# Substitutions in a minibinder against an iron-containing alcohol dehydrogenase

The target is an iron-containing alcohol dehydrogenase from Gammaproteobacteria, possibly a single domain of it. Its site is a largely helical surface, with a hydrophobic groove bordered by polar side chains and exposed backbone.

Target sequence: GYVHSMAHQLGGVYDLAHGLCNAILLAEVSHFNAKQVPERFVDIAKAMGIDTAAMTQEQAVNAALEAIDGLSAAVGTKQRLADLGVTEDKLAFMAQNALNDACSLTNPRKASLEEIVAIFKARM

Starting binder, 66 residues: SRQEIEQRVITLLAFLVEGPSPEERREAAEEVPGDDPLDELFREAVEEGSEESLLEAVRVFMRELS

Co-folded model of the target and the binder:
């Protein structure tokens, strides 16, 4: 899906480490995809050790997203893409290539070019 | 190491969040060099790629972090 297809672009254009790119993109792609597959994020919350018994679906989804944000931060994703050398002039190029990547076909929520650019911009 | 376990969880979560292609699952499995129980669990989960197996792997790796 979009975590890997976007990470491929960052690695290919800027030679950034794959694991770092995955950690940075996981948080933003999670927030984007949760609107399409909220039940999956409830299961993720449970798997991450969150007690969801007293939660609404919306509360459990938000708890999963917060846990993902925390895990990403723990791996060192406080770095901004701009600090790693990423430039805005290549975002549209990378976003189009990510959408053309076969890995994107499995993403549960389809994004426009502008939405992929916005995901990159959120981490600039 | 703790950071290695955290990176494994990030990979498992990425597959759960985004829906992995067969190629992505194969690549992740090939990056696992060892044969200890956690490496075997990770490899089997990403090769199978089902939500159930990925969620179970997340549970196990999260317990290792606690």
């Amino acid at each position: 899906g979009y975590v890997h297809s976007m990470a491929h672009q960052l690695g290919g254009v800027y030679d950034l480490a794959h694991g770092l790119c995955n950690a940075i993109l996981l948080a933003e792609v999670s927030h984007f995809n949760a609107k399409q597959v909220p039940e999956r994020f409830v299961d993720i919350a449970k798997a991450m050790g969150i007690d969801t018994a007293a939660m609404t679906q919306e509360q459990a989804v938000n708890a999963a997203l917060e846990a993902i944000d925390g895990l990403s931060a723990a791996v060192g994703t406080k770095q901004r893409l701009a600090d790693l050398g990423v430039t805005e002039d290549k975002l549209a190029f990378m976003a189009q290539n990510a959408l053309n990547d076969a890995c994107s076909l499995t993403n549960p929520r389809k994004a426009s070019l502008e939405e992929i650019v916005a995901i990159f911009k959120a981490r600039m | 190491s703790r950071q290695e376990i955290e990176q494994r969880v990030i990979t498992l979560l990425a597959f759960l969040v985004e829906g992995p292609s067969p190629e992505e699952r194969r690549e992740a499995a090939e990056e696992v060099p060892g044969d200890d129980p956690l490496d075997e669990l990770f490899r089997e989960a990403v090769e199978e790629g089902s939500e159930e197996s990925l969620l179970e792997a997340v549970r196990v790796f999260m317990r290792e972090l606690s």

All structures and binding effects here were computed, and none was tested experimentally.

The binder's first helix lay along the groove, while its fourth covered the target's Arg40 to Met48. Each design was compared with the baseline, the best design up to that point, beginning with the starting binder. All substitutions were in the binder.

## Val9Ile, Glu18Gly and Glu51Asp

Val9 touched target Leu71, and Glu51 formed a salt bridge with target Arg40. Glu18 hydrogen-bonded to the target's backbone from Gly1 to His4, and to the His4 side chain.

The combination was predicted to be neutral. Ile9 and Asp51 preserved their predecessors' roles, while Gly18 made only backbone bonds, to target Thr106 and Asn107. The contacts did not explain why losing the glutamate's network cost so little.

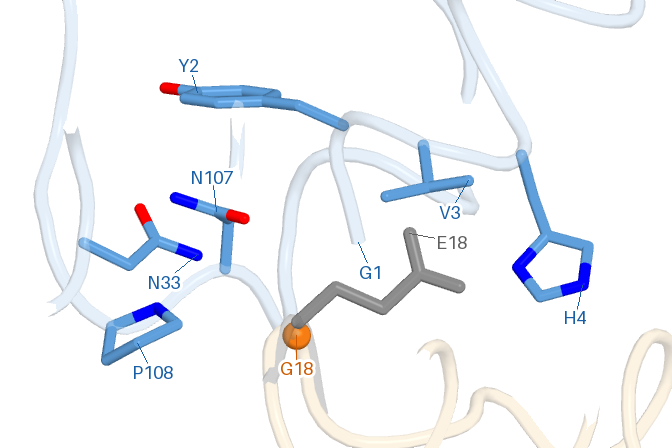
Glu18Gly near target Gly1 to His4, with the old side chain gray, the new residue orange and target residues blue. In every panel, a dashed line is a polar contact in that particular model; only those that persist from model to model count as bonds in the text.

## Glu6Arg, Leu13Gly and Leu16Met

Glu6 rested on target Leu71, Leu13 on target Leu26 and Met48, and Leu16 on target Ile44, with a backbone bond to Arg40.

These substitutions were expected to hurt badly. Arg6 added target Ala74 and Val75, but Gly13 hardly reached the groove and Met16 lacked the backbone bond. Glycine removes hydrophobic bulk and destabilizes helices, making it a plausible, though unisolated, cause.

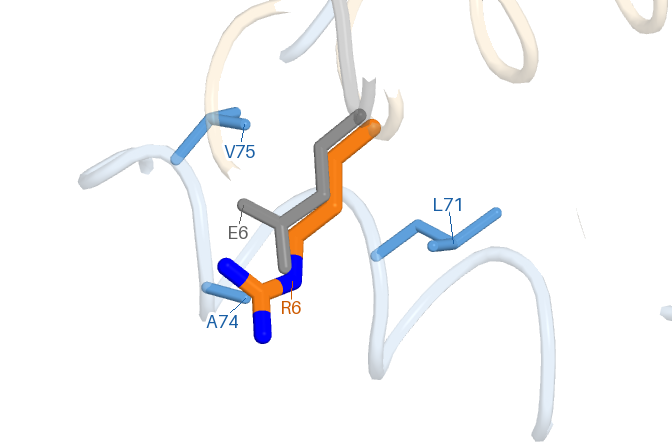
Glu6Arg beside target Leu71, Ala74 and Val75.

## Glu51Gln, Leu55Phe and Val58Leu

On the fourth helix, Glu51 paired with target Arg40, Leu55 covered target Asp43, Ile44 and Ala47, and Val58 shared Ala47.

No real change in binding was predicted. Gln51 gave up the salt bridge, and the larger Phe55 and Leu58 kept the same partners, suggesting that this patch accepted extra bulk without rewarding it.

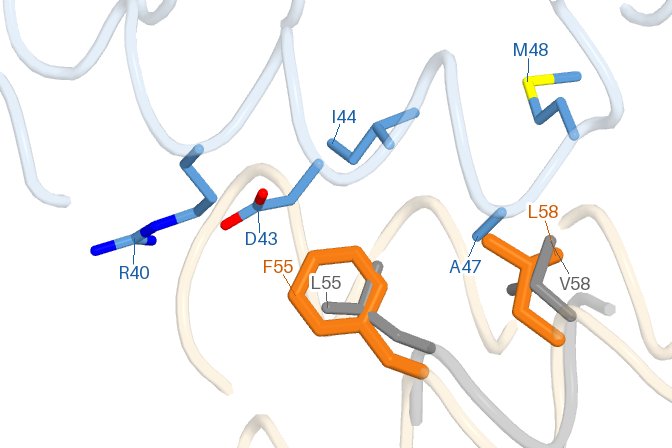
Leu55Phe and Val58Leu near target Asp43, Ile44 and Ala47.

## Leu16Asn and Glu51Thr

Both original residues engaged target Arg40, Leu16 through its backbone and Glu51 through its charge. Leu16 also lay against target Ile44.

The pair was predicted to be deleterious. Asn16 only grazed those residues, Thr51 made no lasting contact, and binder Val17 lost part of its packing. Since the salt bridge had just seemed dispensable, the likelier problem was polar asparagine facing hydrophobic Ile44.

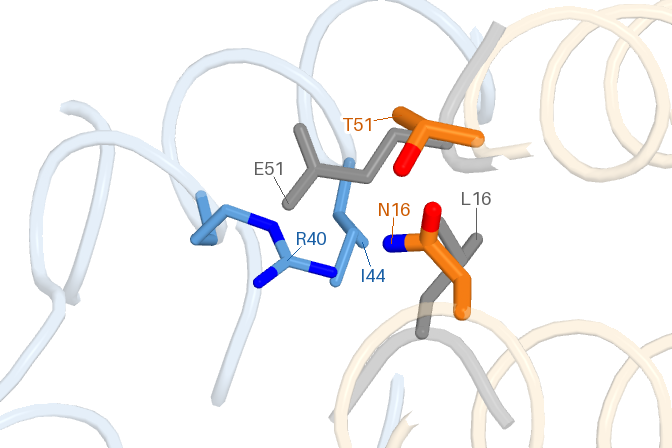
Leu16Asn and Glu51Thr by target Arg40 and Ile44.

## Leu13Trp, Glu18Gln and Glu24Trp

Leu13 sat against target Leu26 and Met48, Glu18 bonded to the target's first residues, and Glu24, in the second helix, touched target His4 and Cys103.

The predicted effect was strongly deleterious. Trp13 reached further, to target Phe41, Ala64 and Ile68 among others, but binder Gln7 and Ile10 lost contacts. Gln18 kept only part of the network, and Trp24 lost Cys103. The bulky ring at position 13 may have displaced the helix, though the three effects could not be separated.

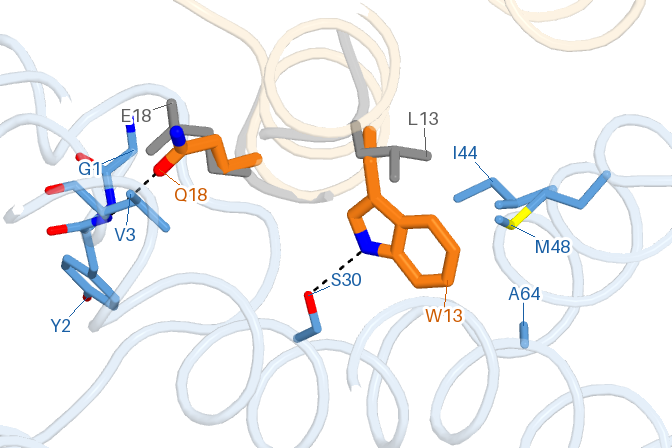
Glu18Gln near target Gly1 to Val3, and Leu13Trp near target Ser30, Ile44 and Met48.

## Glu6Gln and Glu51Gln

Glu6 leaned on target Leu71, and Glu51 paired with target Arg40.

Removing both charges was predicted to be neutral. Gln6 still touched Leu71, while Gln51 merely brushed Arg40. Exposed salt bridges compete with water, which may explain why this one mattered little.

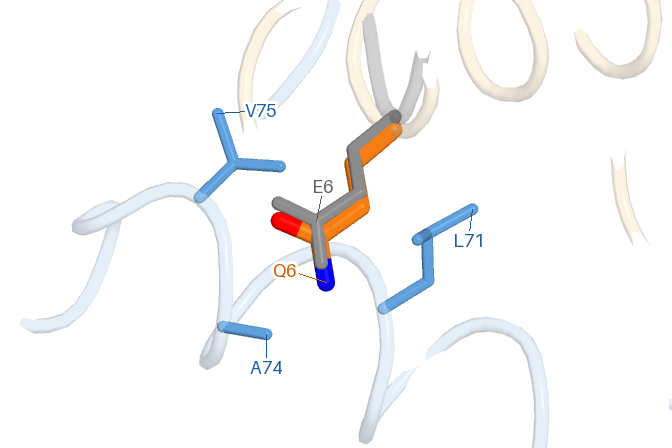
Glu6Gln beside target Leu71, Ala74 and Val75.

## Glu18Asp, Glu24Pro and Glu51Pro

Glu18 bonded to target Gly1 through His4, Glu24 touched target His4 and Cys103, and Glu51 met target Arg40.

This design was expected neither to help nor to hurt. Asp18 retained the side-chain hydrogen bonds, Pro24 kept both partners, and Pro51 left the interface. Either acid suits the exposed backbone NH groups at the start of a target helix.

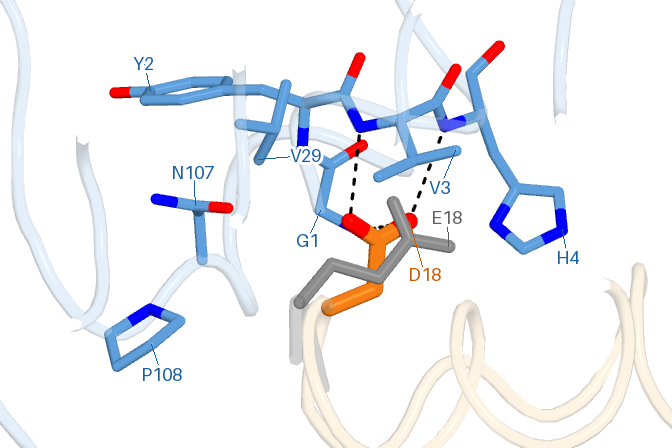
Glu18Asp facing target Gly1 to His4.

## Glu18Asp and Glu51Ala

Glu18 capped the target helix beginning at Tyr2, and Glu51 supplied the bridge to target Arg40.

The prediction was neutral. Asp18 maintained the cap and took over a backbone bond to target Gly1 from binder Gly19. Ala51 had no stable partner, further evidence that position 51 contributed little.

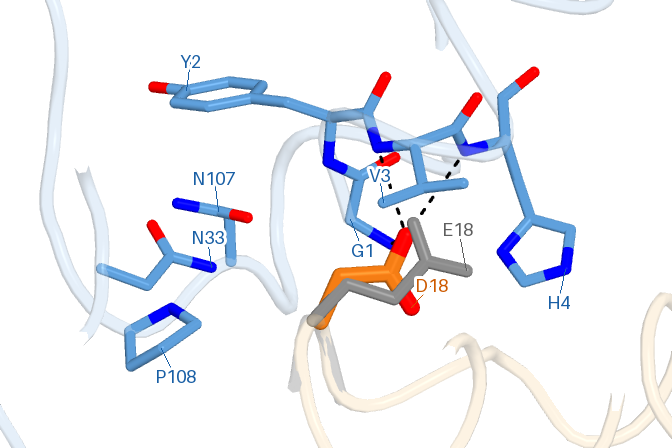
Glu18Asp with target Gly1 to His4 and Asn107.

## Ile5Leu, Glu18Asp and Ser66Ala

Ile5 and Ser66 had no persistent target contacts, whereas Glu18 held the target's opening residues.

Together they were predicted to leave binding about the same. Leu5 and Ala66 stayed out of the interface, so this was the clearest indication that aspartate by itself roughly matched glutamate at position 18.

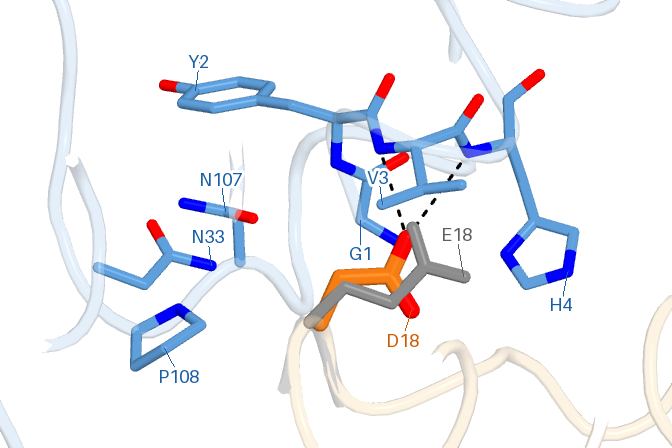
Glu18Asp near target Gly1 to His4 and Pro108.

## Glu18Asp and Pro20Ala

Glu18 bonded to target Gly1 through His4. Pro20, in the following loop, only skimmed target Thr106.

This pair was predicted to be beneficial and became the baseline. Asp18 bonded much as in the preceding designs, and Ala20 still scarcely touched Thr106, so the contacts did not explain the gain. Because Glu18Asp had appeared in neutral designs, removing proline's constraint on the loop may have helped, alone or together with the shorter acid.

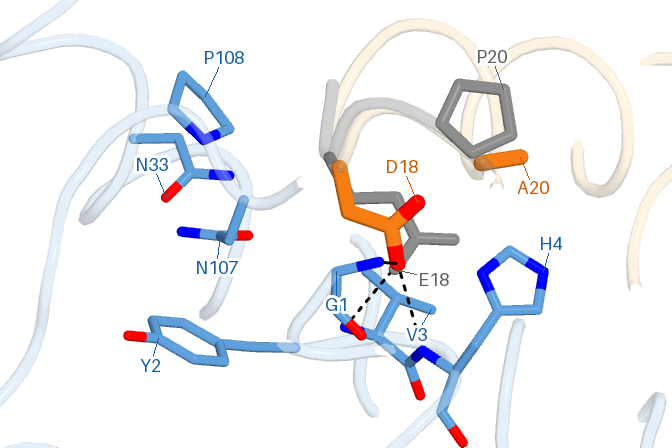
Glu18Asp and Pro20Ala, with target Gly1 to His4, Asn107 and Pro108.

## Val17Tyr, Glu51Tyr and Leu55Asn

Val17 nestled among target Leu26, Val29, Ser30, Asn33 and Phe41, with a backbone bond to Asn33. Glu51 paired with target Arg40, and Leu55 covered target Asp43, Ile44 and Ala47.

A large loss of binding was predicted. Tyr17 touched only target Phe41 and Ile44, and Asn55 largely withdrew, although Tyr51 hydrogen-bonded to Asp43. Tyrosine was probably too large for valine's pocket, and the lost leucine packing may have added to the cost.

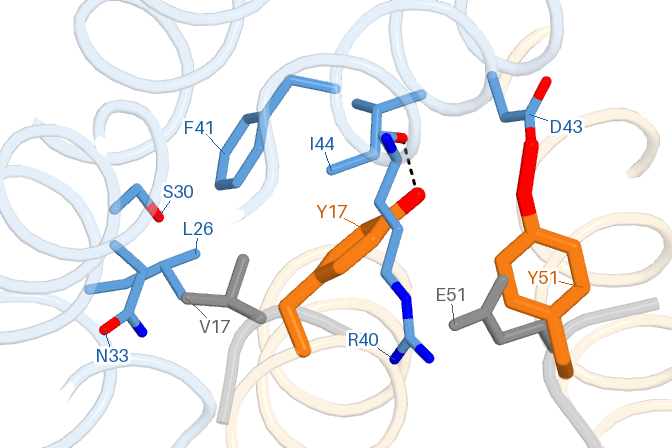
Val17Tyr and Glu51Tyr near target Phe41, Asp43 and Ile44.

## Glu51Lys and Arg59Asn

Glu51 lay between an attractive charge, target Arg40, and a repulsive one, target Asp43. Arg59 touched target Ala47.

These changes were predicted to be neutral. Lys51 switched the salt bridge to Asp43, and Asn59 kept Ala47. With both charges nearby, the target apparently accommodated either sign.

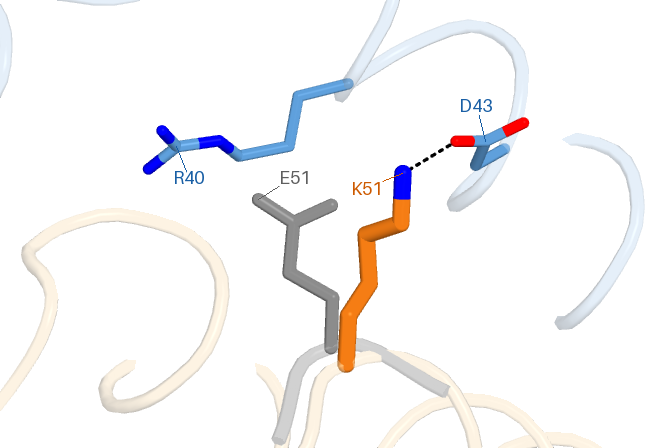
Glu51Lys with target Arg40 and Asp43.

## Glu6Met, Val17Tyr and Asp18Ile

Glu6 touched target Leu71, Val17 filled the pocket by target Val29 and Phe41, and Asp18 capped the target's first helix.

The set was expected to hurt severely. Met6 added target Ala74 and Val75, and Tyr17 hydrogen-bonded to target Ser30 but lost Val29 and Asn33. Ile18 kept just a backbone bond to target Thr106. Since glycine had been tolerated at 18, the missing cap seemed an insufficient explanation, and the bulk of Tyr17 or Ile18 was more suspect.

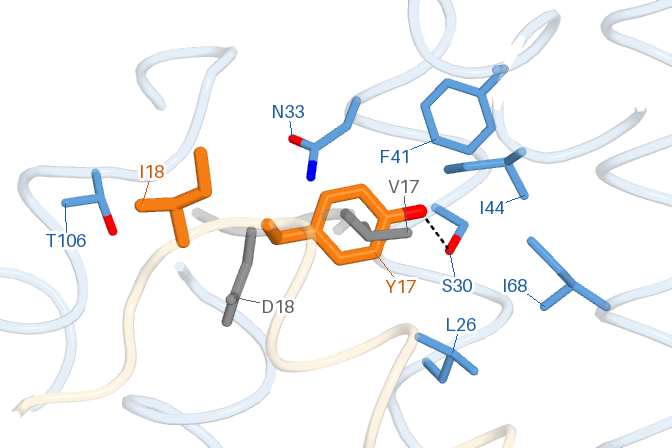
Val17Tyr and Asp18Ile near target Leu26, Ser30, Phe41 and Thr106.

## Gln7Asn, Val17Ala and Leu55Ser

In this baseline, Gln7 lightly touched target Gly19 and Val75. Val17 occupied its pocket, and Leu55 covered target Asp43, Ile44 and Ala47.

Shortening all three was predicted to be deleterious. Asn7 remained marginal, Ala17 packed against target Phe41 alone, and Ser55 barely reached Ala47. Lost hydrophobic packing at 17, 55 or both was the likely reason.

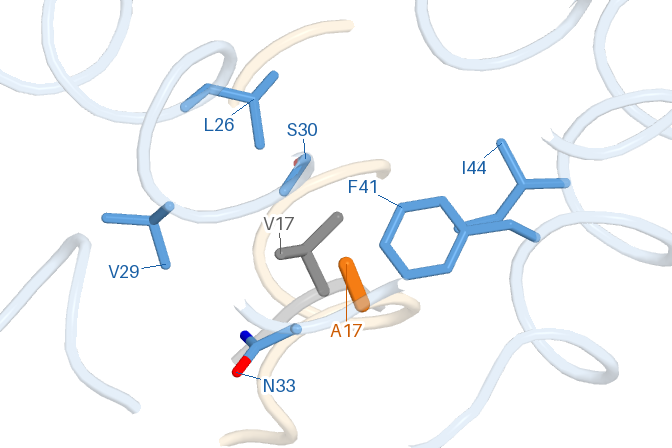
Val17Ala amid target Leu26, Val29, Ser30, Asn33 and Phe41.

## Asp18Glu and Met62Phe

Asp18 bonded to target Gly1, Val3 and His4, while Met62 rested on target Met48.

The two were expected to hurt. Glu18 still formed the cap and Phe62 still met Met48, but binder Leu13 lost target Ile44, and binder Val17 lost target Leu26 and Val29. Either larger side chain could have shifted the first helix in the groove.

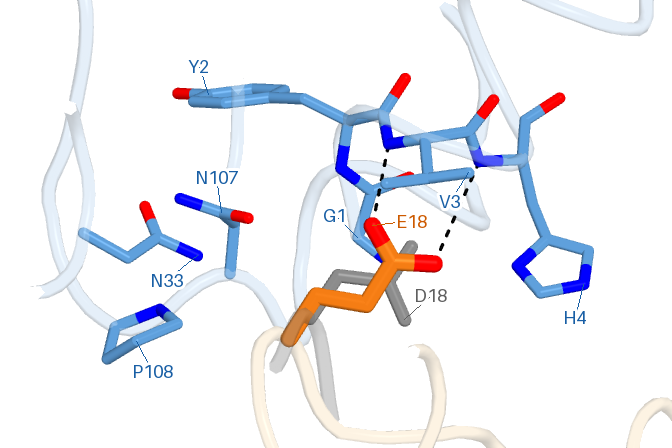
Asp18Glu beside target Gly1 to His4 and Asn107.

## Thr11Asp, Ser21Pro and Pro33Thr

Thr11, in the first helix, and Pro33, in a loop, had no regular target partners. Ser21 just grazed target Thr106.

The combination was predicted to be beneficial, and it replaced the baseline. Asp11 hydrogen-bonded to target Asn22, Pro21 packed against target Cys103 and Thr106, and Thr33 stayed clear. An acid can accept a bond from asparagine's amide, and proline offers a rigid nonpolar surface, so both plausibly contributed, though neither was tried alone.

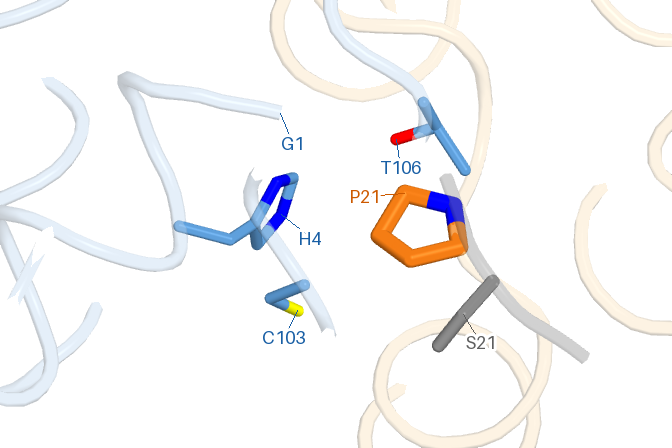
Ser21Pro next to target Cys103 and Thr106.

## Gly19Glu and Glu51Pro

Binder Gly19 made only glancing contact with target Arg40 and Thr106, while Glu51 held the salt bridge to Arg40.

The predicted result was neutral. Glu19 took over that bridge, touched target Pro108 and picked up the Thr106 backbone bond that binder Asp18 lost. Pro51 only packed on Arg40. The interactions seemed mostly to have been relocated.

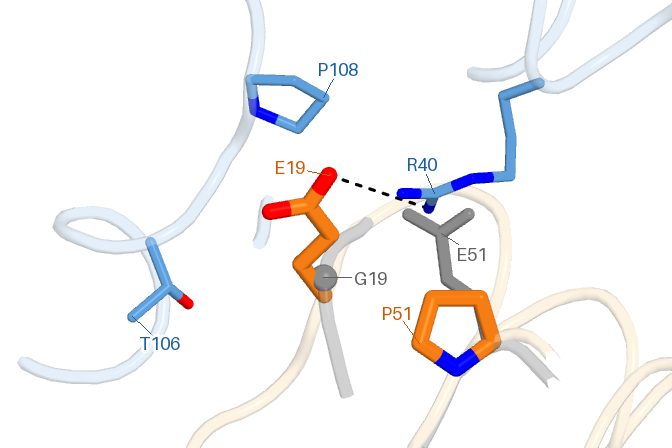
Gly19Glu and Glu51Pro with target Arg40, Thr106 and Pro108.

## The best design

Sequence: SRQEIEQRVIDLLAFLVDGAPPEERREAAEEVTGDDPLDELFREAVEEGSEESLLEAVRVFMRELS

The best design carried Thr11Asp, Glu18Asp, Pro20Ala, Ser21Pro and Pro33Thr. It was predicted to bind far better than the starting binder, with a confidently modeled interface.

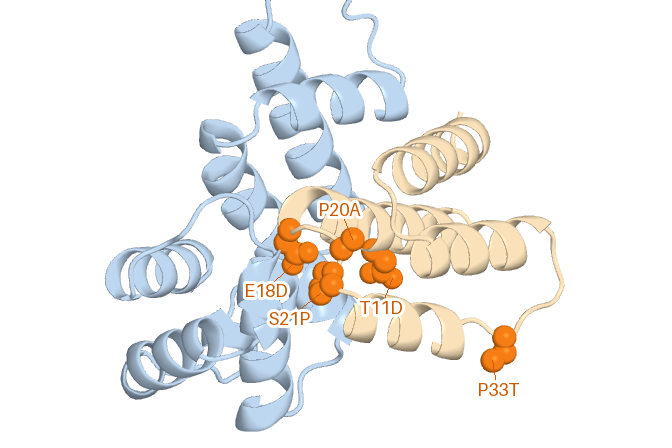
The whole complex, with the target pale blue, the binder pale orange and the substituted side chains as orange spheres.

## What the predictions favor at this target

The predictions favor medium-sized aliphatic side chains on the binder's first helix: Ile10 against target Leu26, Leu71 and Val75, Leu13 by Leu26 and Met48, Leu16 on Ile44, and Val17 between Val29 and Phe41. On the fourth helix, they favor a hydrophobic residue at binder position 55 and keeping Met62.

Around this core, the favored arrangement is binder Asp18 capping the target's first helix, followed by Ala20, with Pro21 against target Cys103 and Thr106 and Asp11 reaching target Asn22. Binder position 51 accepts many side chains and offers little predicted gain.

The changes to avoid, each seen only alongside others, are glycine or tryptophan at binder position 13, asparagine at 16, tyrosine or alanine at 17, isoleucine at 18 and small polar residues at 55. In the models, a close fit in the groove appeared to matter more than added bulk or surface salt bridges.